Designing a minibinder against a DUF2141 protein

Loops that display large nonpolar side chains pose a particular chemical problem: a binder must shield those groups from water while accommodating the polar backbone around them. This site, on a DUF2141 domain-containing protein from Alteromonadales, consisted mostly of such loops, and the starting design was a helical minibinder of 91 residues. All structures and binding effects described here were predicted by computation, not measured in a laboratory.

Target sequence: MQTNTVNAQSHSTPTFTVKVTNIDKDRGGNIMVMLFSQDGFPKVHSKALSIQTHKAESSELLFSFEQTLEEIAVKVLHDENEDTKVTKNWTGIWPKDGLGFTNQQKVTLTGPPNYKNSKVSKAQYQKGLFIAVVYP

Starting binder sequence: SLEEDREAAAYALGNMREAFRLSEKLWERARAGEASLKSYRDVLEGLELFRAFEEVAKKNGYLGKNAEEIRRKAKRFEEMAREAKELVEAQ

This is the structural model for those sequences.
Amino acid sequence: MQTNTVNAQSHSTPTFTVKVTNIDKDRGGNIMVMLFSQDGFPKVHSKALSIQTHKAESSELLFSFEQTLEEIAVKVLHDENEDTKVTKNWTGIWPKDGLGFTNQQKVTLTGPPNYKNSKVSKAQYQKGLFIAVVYP
Amino acid sequence: SLEEDREAAAYALGNMREAFRLSEKLWERARAGEASLKSYRDVLEGLELFRAFEEVAKKNGYLGKNAEEIRRKAKRFEEMAREAKELVEAQ
Repeated sequence: MQTNTVNAQSHSTPTFTVKVTNIDKDRGGNIMVMLFSQDGFPKVHSKALSIQTHKAESSELLFSFEQTLEEIAVKVLHDENEDTKVTKNWTGIWPKDGLGFTNQQKVTLTGPPNYKNSKVSKAQYQKGLFIAVVYP
Repeated sequence: SLEEDREAAAYALGNMREAFRLSEKLWERARAGEASLKSYRDVLEGLELFRAFEEVAKKNGYLGKNAEEIRRKAKRFEEMAREAKELVEAQ
């Protein structure tokens, strides 16, 4: 069999990168990067399309993903206690964990990020994404 | 847009009510048991959230019909913060 068939087909699943910056490594724990479609974004982590987790050992980390969807949104969580959930302050209203989102979206007093404002096209994410962590 | 403003104001009002409810519950428990620097800091944090959301609600015109309720809760919240400070300082 001719091996060149990989050449014609395999380029449909290229990797892309997410560079996470402004990580406060002294907080310990993990950095989670989660890809979403509109479904479940941003709160339902079990509906994430893909999740990569690295130890929070550097102020910057690079994550690699494969994706073919025309649109996605990305959520970054600094998961200090390693329970894969956003830790909230004592009221449960406001986050304590560092968070980051595509298009520089963040949790604000007017509500959490929505998909419409957080989504990026395939053309955008294939160039590589940059997401800074924002701590409360 | 007007719709986005209403949504932001409704979100803010809901969180103001929740911050007040939780802080009042916390404070009632702390008063019944042992008040501490932590309970005082927690009440203050709740009040700070309440004030921050109140600013959003005012900015978006939401307080109209709710203004009297929010004013009463704000007054009670400030009283709880003062009480908490006094109890901690007495220790």

The binder's first two helices faced one target loop carrying Asn89, Trp90, Thr91, Ile93 and Trp94, and another running from Leu109 to Pro112. Below, residues numbered 89 or higher belong to the target, and the rest to the binder. Each trial edited the working design, meaning the best so far, and was compared with it.

Trial 1. A19F/E45N changed Ala19 in helix 1, which grazed the target's Ile93, and Glu45 in helix 2, which hydrogen-bonded to Asn89 and lay against Asn89 and Trp90. For this variant, the predicted strength of binding shrank. Phe19 reached Thr91 and Ile93, while Asn45 hydrogen-bonded to Trp90 but left Asn89. Asn15 lost Ile93, Ser23 lost Trp90, and Asp42 lost its backbone hydrogen bond with Trp90. The added bulk or the shorter polar side chain may have unsettled the loop's fit.

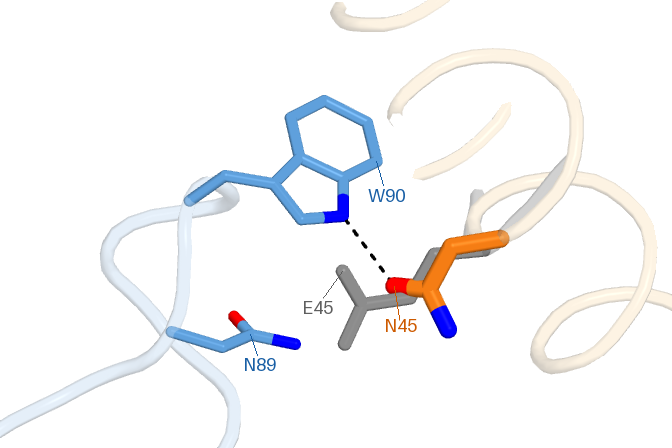
Close-up of E45N with the target's Asn89 and Trp90, showing, as in all close-ups, the old side chain in gray, the new one in orange and target residues in blue. These views use one predicted model apiece and draw its polar contacts as dashes; the text follows the consensus of the predictions, so the two can differ.

Trial 2. Y11F/L26I altered two helix 1 residues: Tyr11, which covered the target from Leu109 to Pro112, and Leu26, which rested on Trp90. Introducing the pair sharply decreased predicted affinity, and the binder could no longer be placed reliably. Phenylalanine lacks tyrosine's hydroxyl, and isoleucine branches closer to the backbone than leucine. Either difference could have mattered, and the edits were discarded.

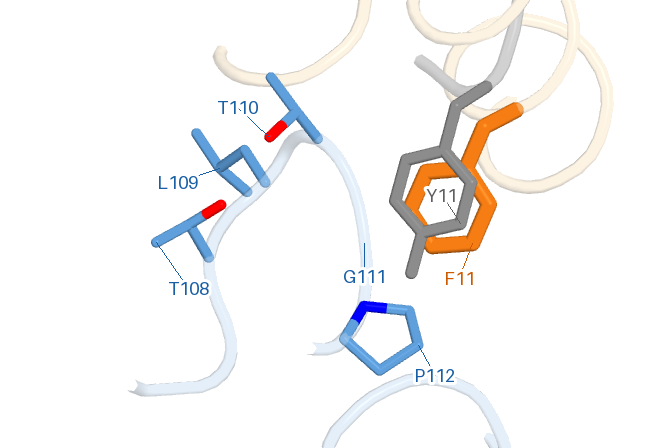
Close-up of Y11F with the target's Thr108, Leu109, Thr110, Gly111 and Pro112.

Trial 3. E28L replaced a helix 1 glutamate that had no lasting contact with the target. By the model's reckoning, this variant was a stronger binder, and it became the working design. Leu28 made no lasting contact either, although Leu49 shifted from the target's Thr91 to Ile93. Leucine favors helices and might have steadied the binder, but the contacts offered no clear explanation.

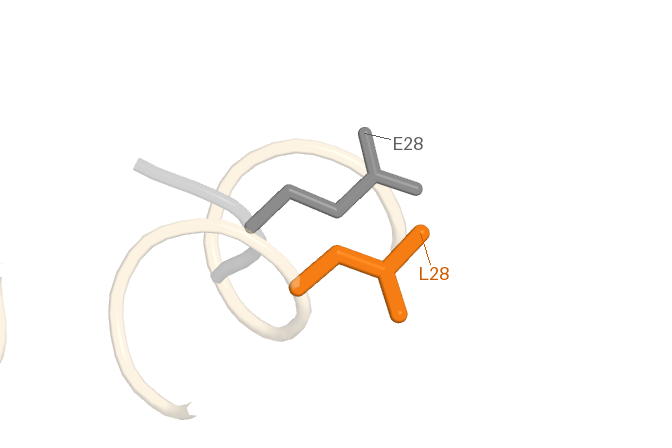
Close-up of E28L, with no target residue near enough to be drawn.

Trial 4. A12V/K25E changed Ala12, which brushed the target's Leu109, and Lys25, which stayed clear of the target, both in helix 1. Predicted binding grew stronger, and both edits were carried forward. Val12 settled against Thr110, Glu25 remained out of contact, and Phe53 lost a contact with Trp94. Valine's extra methyl groups plausibly filled space beside the loop, though the charge reversal could also have contributed.

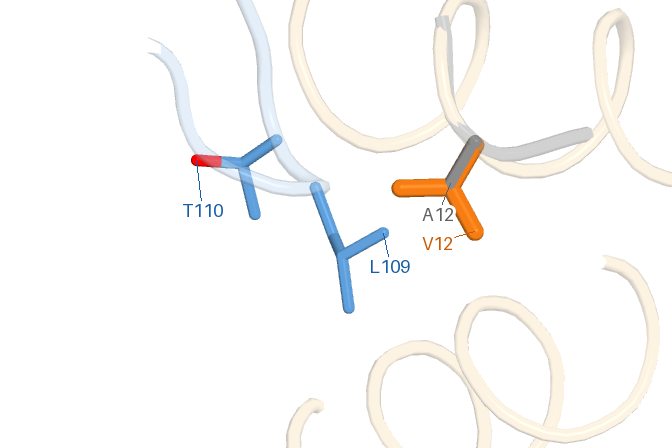
Close-up of A12V with the target's Leu109 and Thr110.

Trial 5. F53Q removed a helix 2 aromatic ring that lay against the target's Ile93 and Leu109. Introducing it greatly decreased predicted affinity. Gln53 hydrogen-bonded to the Leu109 backbone and Glu4 to Asn114, but the ring's nonpolar contacts disappeared and Tyr11 lost Pro112. An interface hydrogen bond largely replaces one made to water, so the new bonds probably could not repay the lost hydrophobic burial.

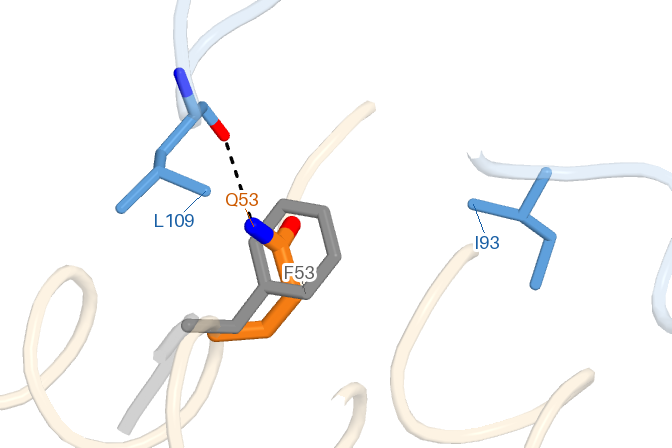
Close-up of F53Q with the target's Ile93 and Leu109.

Trial 6. V12S/D42Y changed Val12, which touched the target's Thr110, and Asp42 in helix 2, which lay against Trp90 and shared a backbone hydrogen bond with it. The model judged this variant a weaker binder than the working design. Tyr42 kept both interactions and Phe53 regained Trp94, but Ser12 only skimmed Leu109. Losing valine's nonpolar contact was a plausible cause, although a cost from the tyrosine could not be excluded.

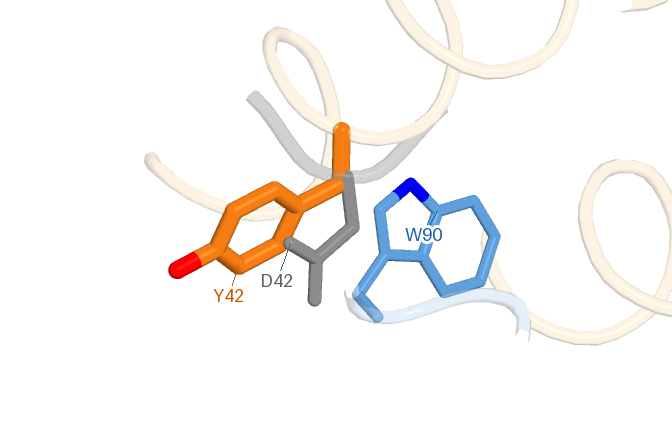
Close-up of D42Y with the target's Trp90.

Trial 7. E45L/L49G altered neighbors on helix 2: Glu45, then resting on the target's Trp90, and Leu49, which met Ile93 and Trp94. The predicted strength of binding fell steeply. Leu45 scarcely reached Trp90 and Gly49 made no lasting contact. Leu22 also lost Trp90, and Asp42 lost its backbone hydrogen bond. Glycine probably left a cavity and loosened the helix, while leucine could not supply glutamate's polar interactions.

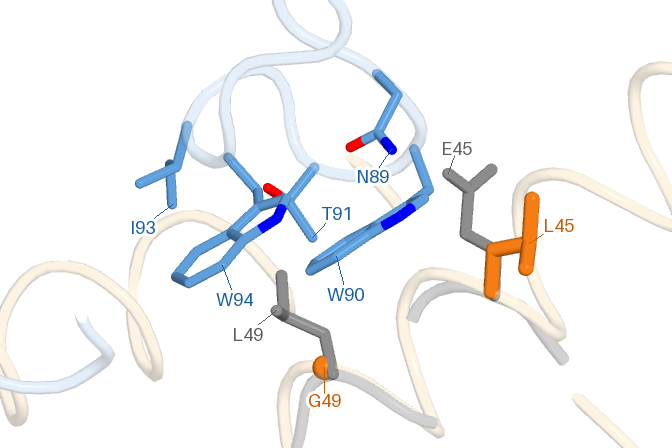
Close-up of L49G and E45L with the target's Asn89, Trp90, Thr91, Ile93 and Trp94.

Trial 8. L49M/F53H changed Leu49, which contacted the target's Ile93 and Trp94, and Phe53, which bridged Ile93 and Leu109. Introducing these edits decreased predicted affinity. Met49 kept leucine's partners and added Thr91, but His53 held only Leu109, which Ala52 no longer touched. Glu45 traded its packing against Trp90 for a hydrogen bond. As with glutamine, a more polar residue at 53 seemed ill suited to this greasy patch, though methionine may have shared the blame.

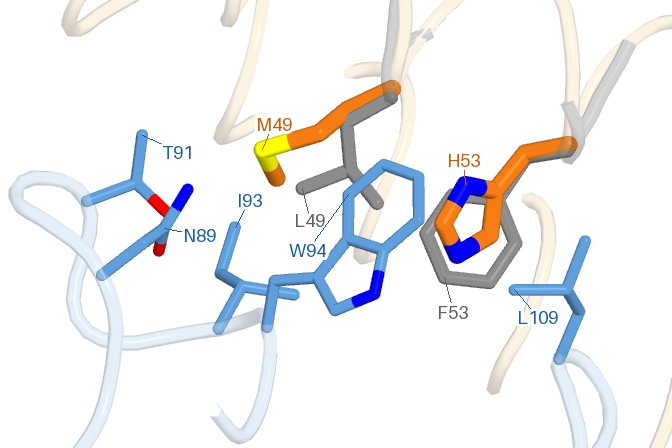
Close-up of L49M and F53H with the target's Asn89, Thr91, Ile93, Trp94 and Leu109.

Trial 9. A19L/S23D replaced two small helix 1 residues, Ala19 at the fringe of the target's Ile93 and Ser23 against Trp90. By the model's reckoning, the variant bound more weakly than the working design. Leu19 reached Thr91 and Ile93, but Asp23 hardly met Trp90, Glu45 lost Trp90, and Leu49 lost Ile93. As in trial 1, bulk at 19 may have displaced other contacts, although a charge beside the tryptophan was another possible cost.

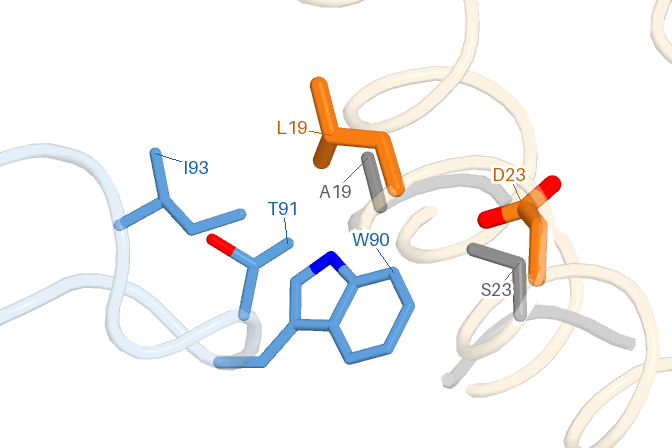
Close-up of A19L and S23D with the target's Trp90, Thr91 and Ile93.

Trial 10. A9R/E54R put arginines in place of Ala9 in helix 1 and Glu54 in helix 2, neither of which had a steady partner on the target. Predicted binding strengthened, and this variant became the working design. Neither arginine engaged the target. Phe53 gained Trp94, while Ala8 lost Thr110 and Glu45 lost Trp90. The more positive surface may have acted indirectly, but these contacts did not establish a cause.

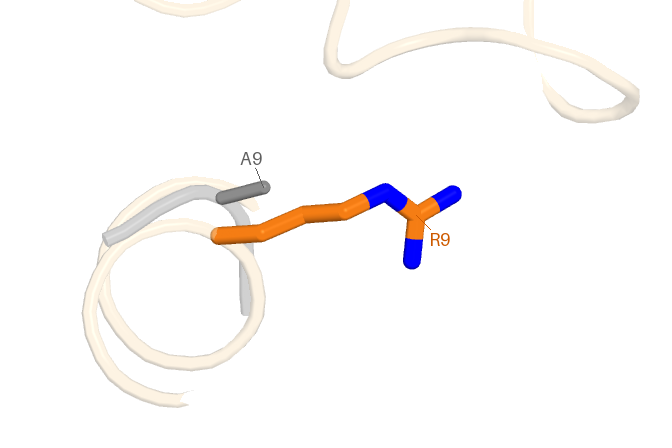
Close-up of A9R, with no target residue near enough to be drawn.

Trial 11. E86R reversed the charge of Glu86, a helix 3 residue outside the interface. Introducing it left predicted affinity about the same, so it was not kept. Arg86 also stayed clear of the target, suggesting that extra positive charge was not helpful in itself.

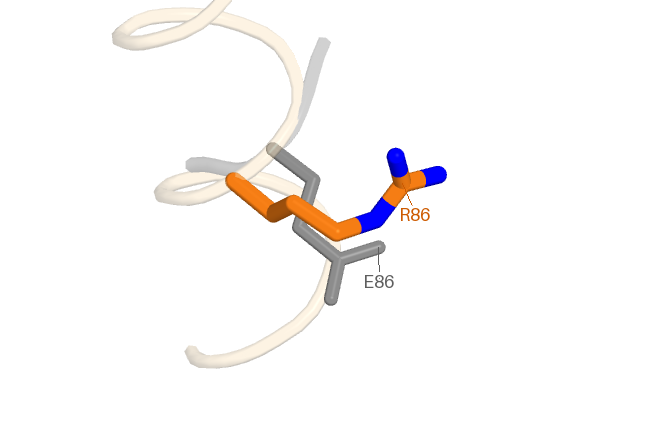
Close-up of E86R, with no target residue near enough to be drawn.

Trial 12. L37E/V56T changed two helix 2 residues: Leu37, which did not engage the target, and Val56, which touched Leu109. The model rated the variant about as good a binder as the working design, which was retained. Glu37 stayed out of contact, and Thr56 still met Leu109, probably because threonine closely mimics valine's shape.

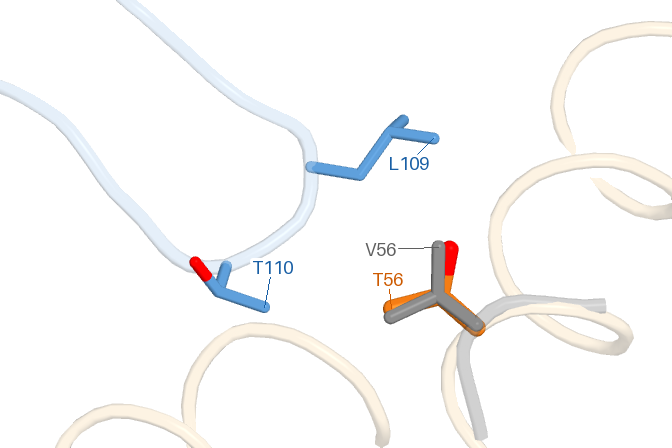
Close-up of V56T with the target's Leu109 and Thr110.

Trial 13. R51K/V56T paired the same change to Val56, beside the target's Leu109, with a swap at Arg51, a noncontacting helix 2 residue. The predicted strength of binding persisted, and neither edit was adopted. Lys51 found no partner and Thr56 kept Leu109. Glu45 lost its hydrogen bond to Asn89, which suggested that this bond contributed little.

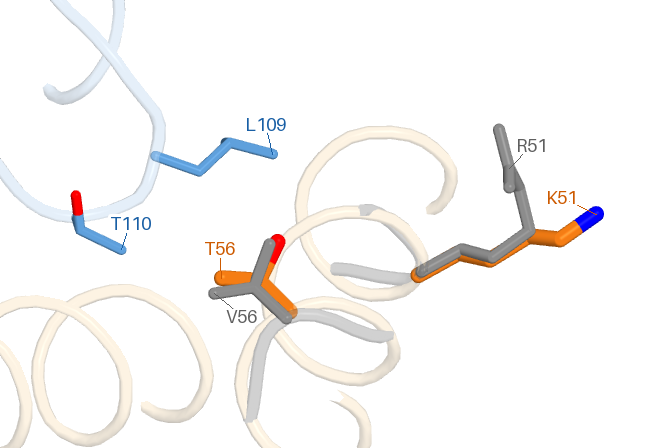
Close-up of V56T and R51K with the target's Leu109 and Thr110.

Trial 14. V12Q/S36T changed Val12, against the target's Thr110, and Ser36, in a binder loop outside the interface. Introducing them decreased predicted affinity by a wide margin. Gln12 touched Leu109 and Thr110 and hydrogen-bonded to the Leu109 backbone, while Thr36 made no contact. Taken with the serine variant, this suggested that position 12 preferred a compact nonpolar group, although Thr36 might have disturbed its own loop.

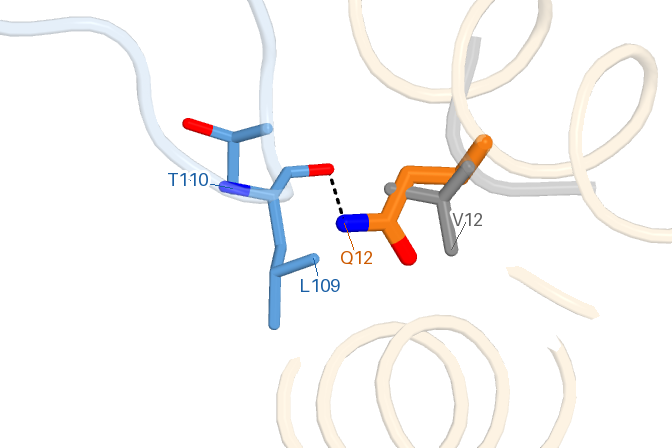
Close-up of V12Q with the target's Leu109 and Thr110.

Trial 15. D42T/F53H altered Asp42, with its packing and backbone hydrogen bond at the target's Trp90, and Phe53, which now spanned Ile93, Trp94 and Leu109. By the model's reckoning, this was a far weaker binder than the working design, and no dependable bound arrangement emerged. The result fitted the earlier losses with polar residues at 53, though threonine, a poor helix former, may have added to the damage.

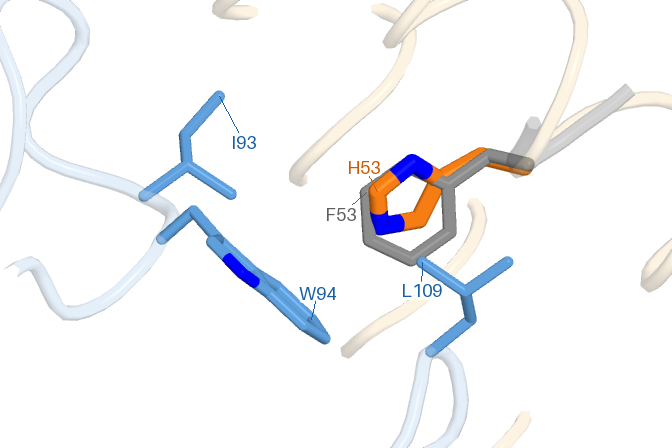
Close-up of F53H with the target's Ile93, Trp94 and Leu109.

Trial 16. V56E placed a charge where Val56 touched the target's Leu109. Predicted binding strength held roughly steady, and the working design kept its valine. Glu56 contacted both Leu109 and Thr110. This position probably lay at the rim, where glutamate's methylene groups could meet the target while its carboxylate stayed in water.

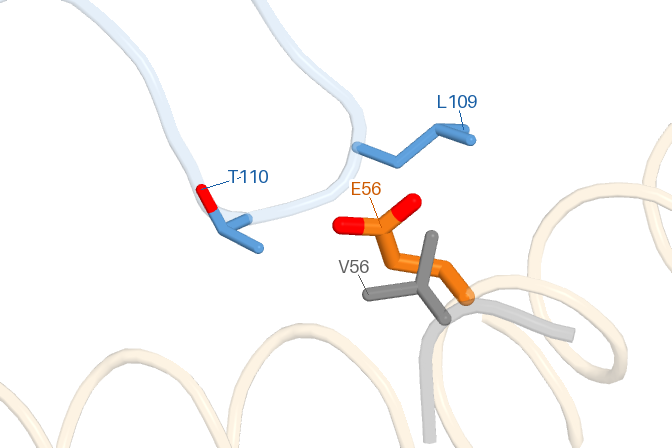
Close-up of V56E with the target's Leu109 and Thr110.

Trial 17. L26F enlarged Leu26, which rested on the target's Trp90. Introducing it markedly decreased predicted affinity. Phe26 made only glancing contact with Trp90, Glu45 switched its hydrogen bond from Asn89 to Trp90, and Glu4 gained one to Asn114. The rigid ring apparently could not reproduce leucine's fit. Since the isoleucine variant had also fared badly, shape seemed to matter here beyond hydrophobicity alone.

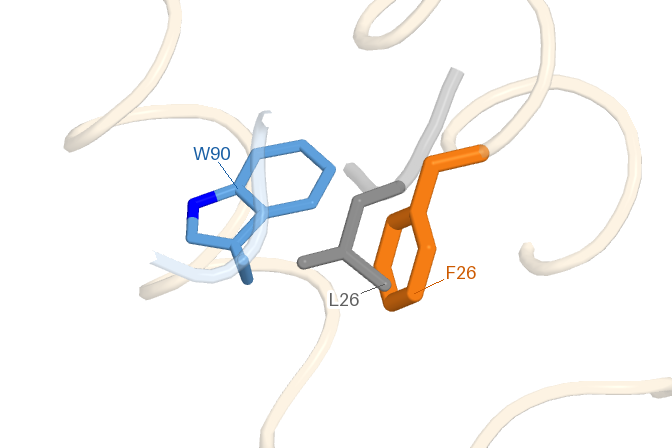
Close-up of L26F with the target's Trp90.

The best design overall came from trial 10 and carried A9R/A12V/K25E/E28L/E54R. It was predicted to bind far more strongly than the starting design, with a well-defined modelled interface. Of its new residues, only Val12 steadily touched the target.

Final binder sequence: SLEEDREARAYVLGNMREAFRLSEELWLRARAGEASLKSYRDVLEGLELFRAFREVAKKNGYLGKNAEEIRRKAKRFEEMAREAKELVEAQ

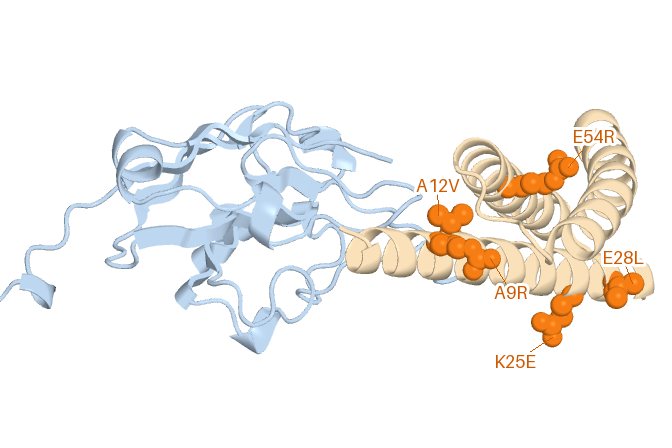
The whole final complex, with the target in pale blue, the binder in pale orange and the side chains that differ from the start as orange spheres.

The predictions favored close nonpolar coverage of both target loops. The clearest preferences were for the binder's Phe53, bridging Ile93, Trp94 and Leu109, and Leu26, fitted against Trp90. Paired edits gave more tentative support to Tyr11 along Leu109 to Pro112, a compact nonpolar Val12 at Thr110, Leu49 at Trp94, and small residues at 19 and 23. Asp42 and Glu45 supplied polar contacts to Trp90 and Asn89, while Asn15, Glu18, Leu22 and Ala52 completed the interface but were never varied. Position 56 accepted nonpolar, polar or charged side chains. The predictions argued against polar residues at 53 and an aromatic ring at 26 and, less certainly, against polar residues at 12, glycine at 49 and bulk at 19, even when a substitution brought a new contact or hydrogen bond.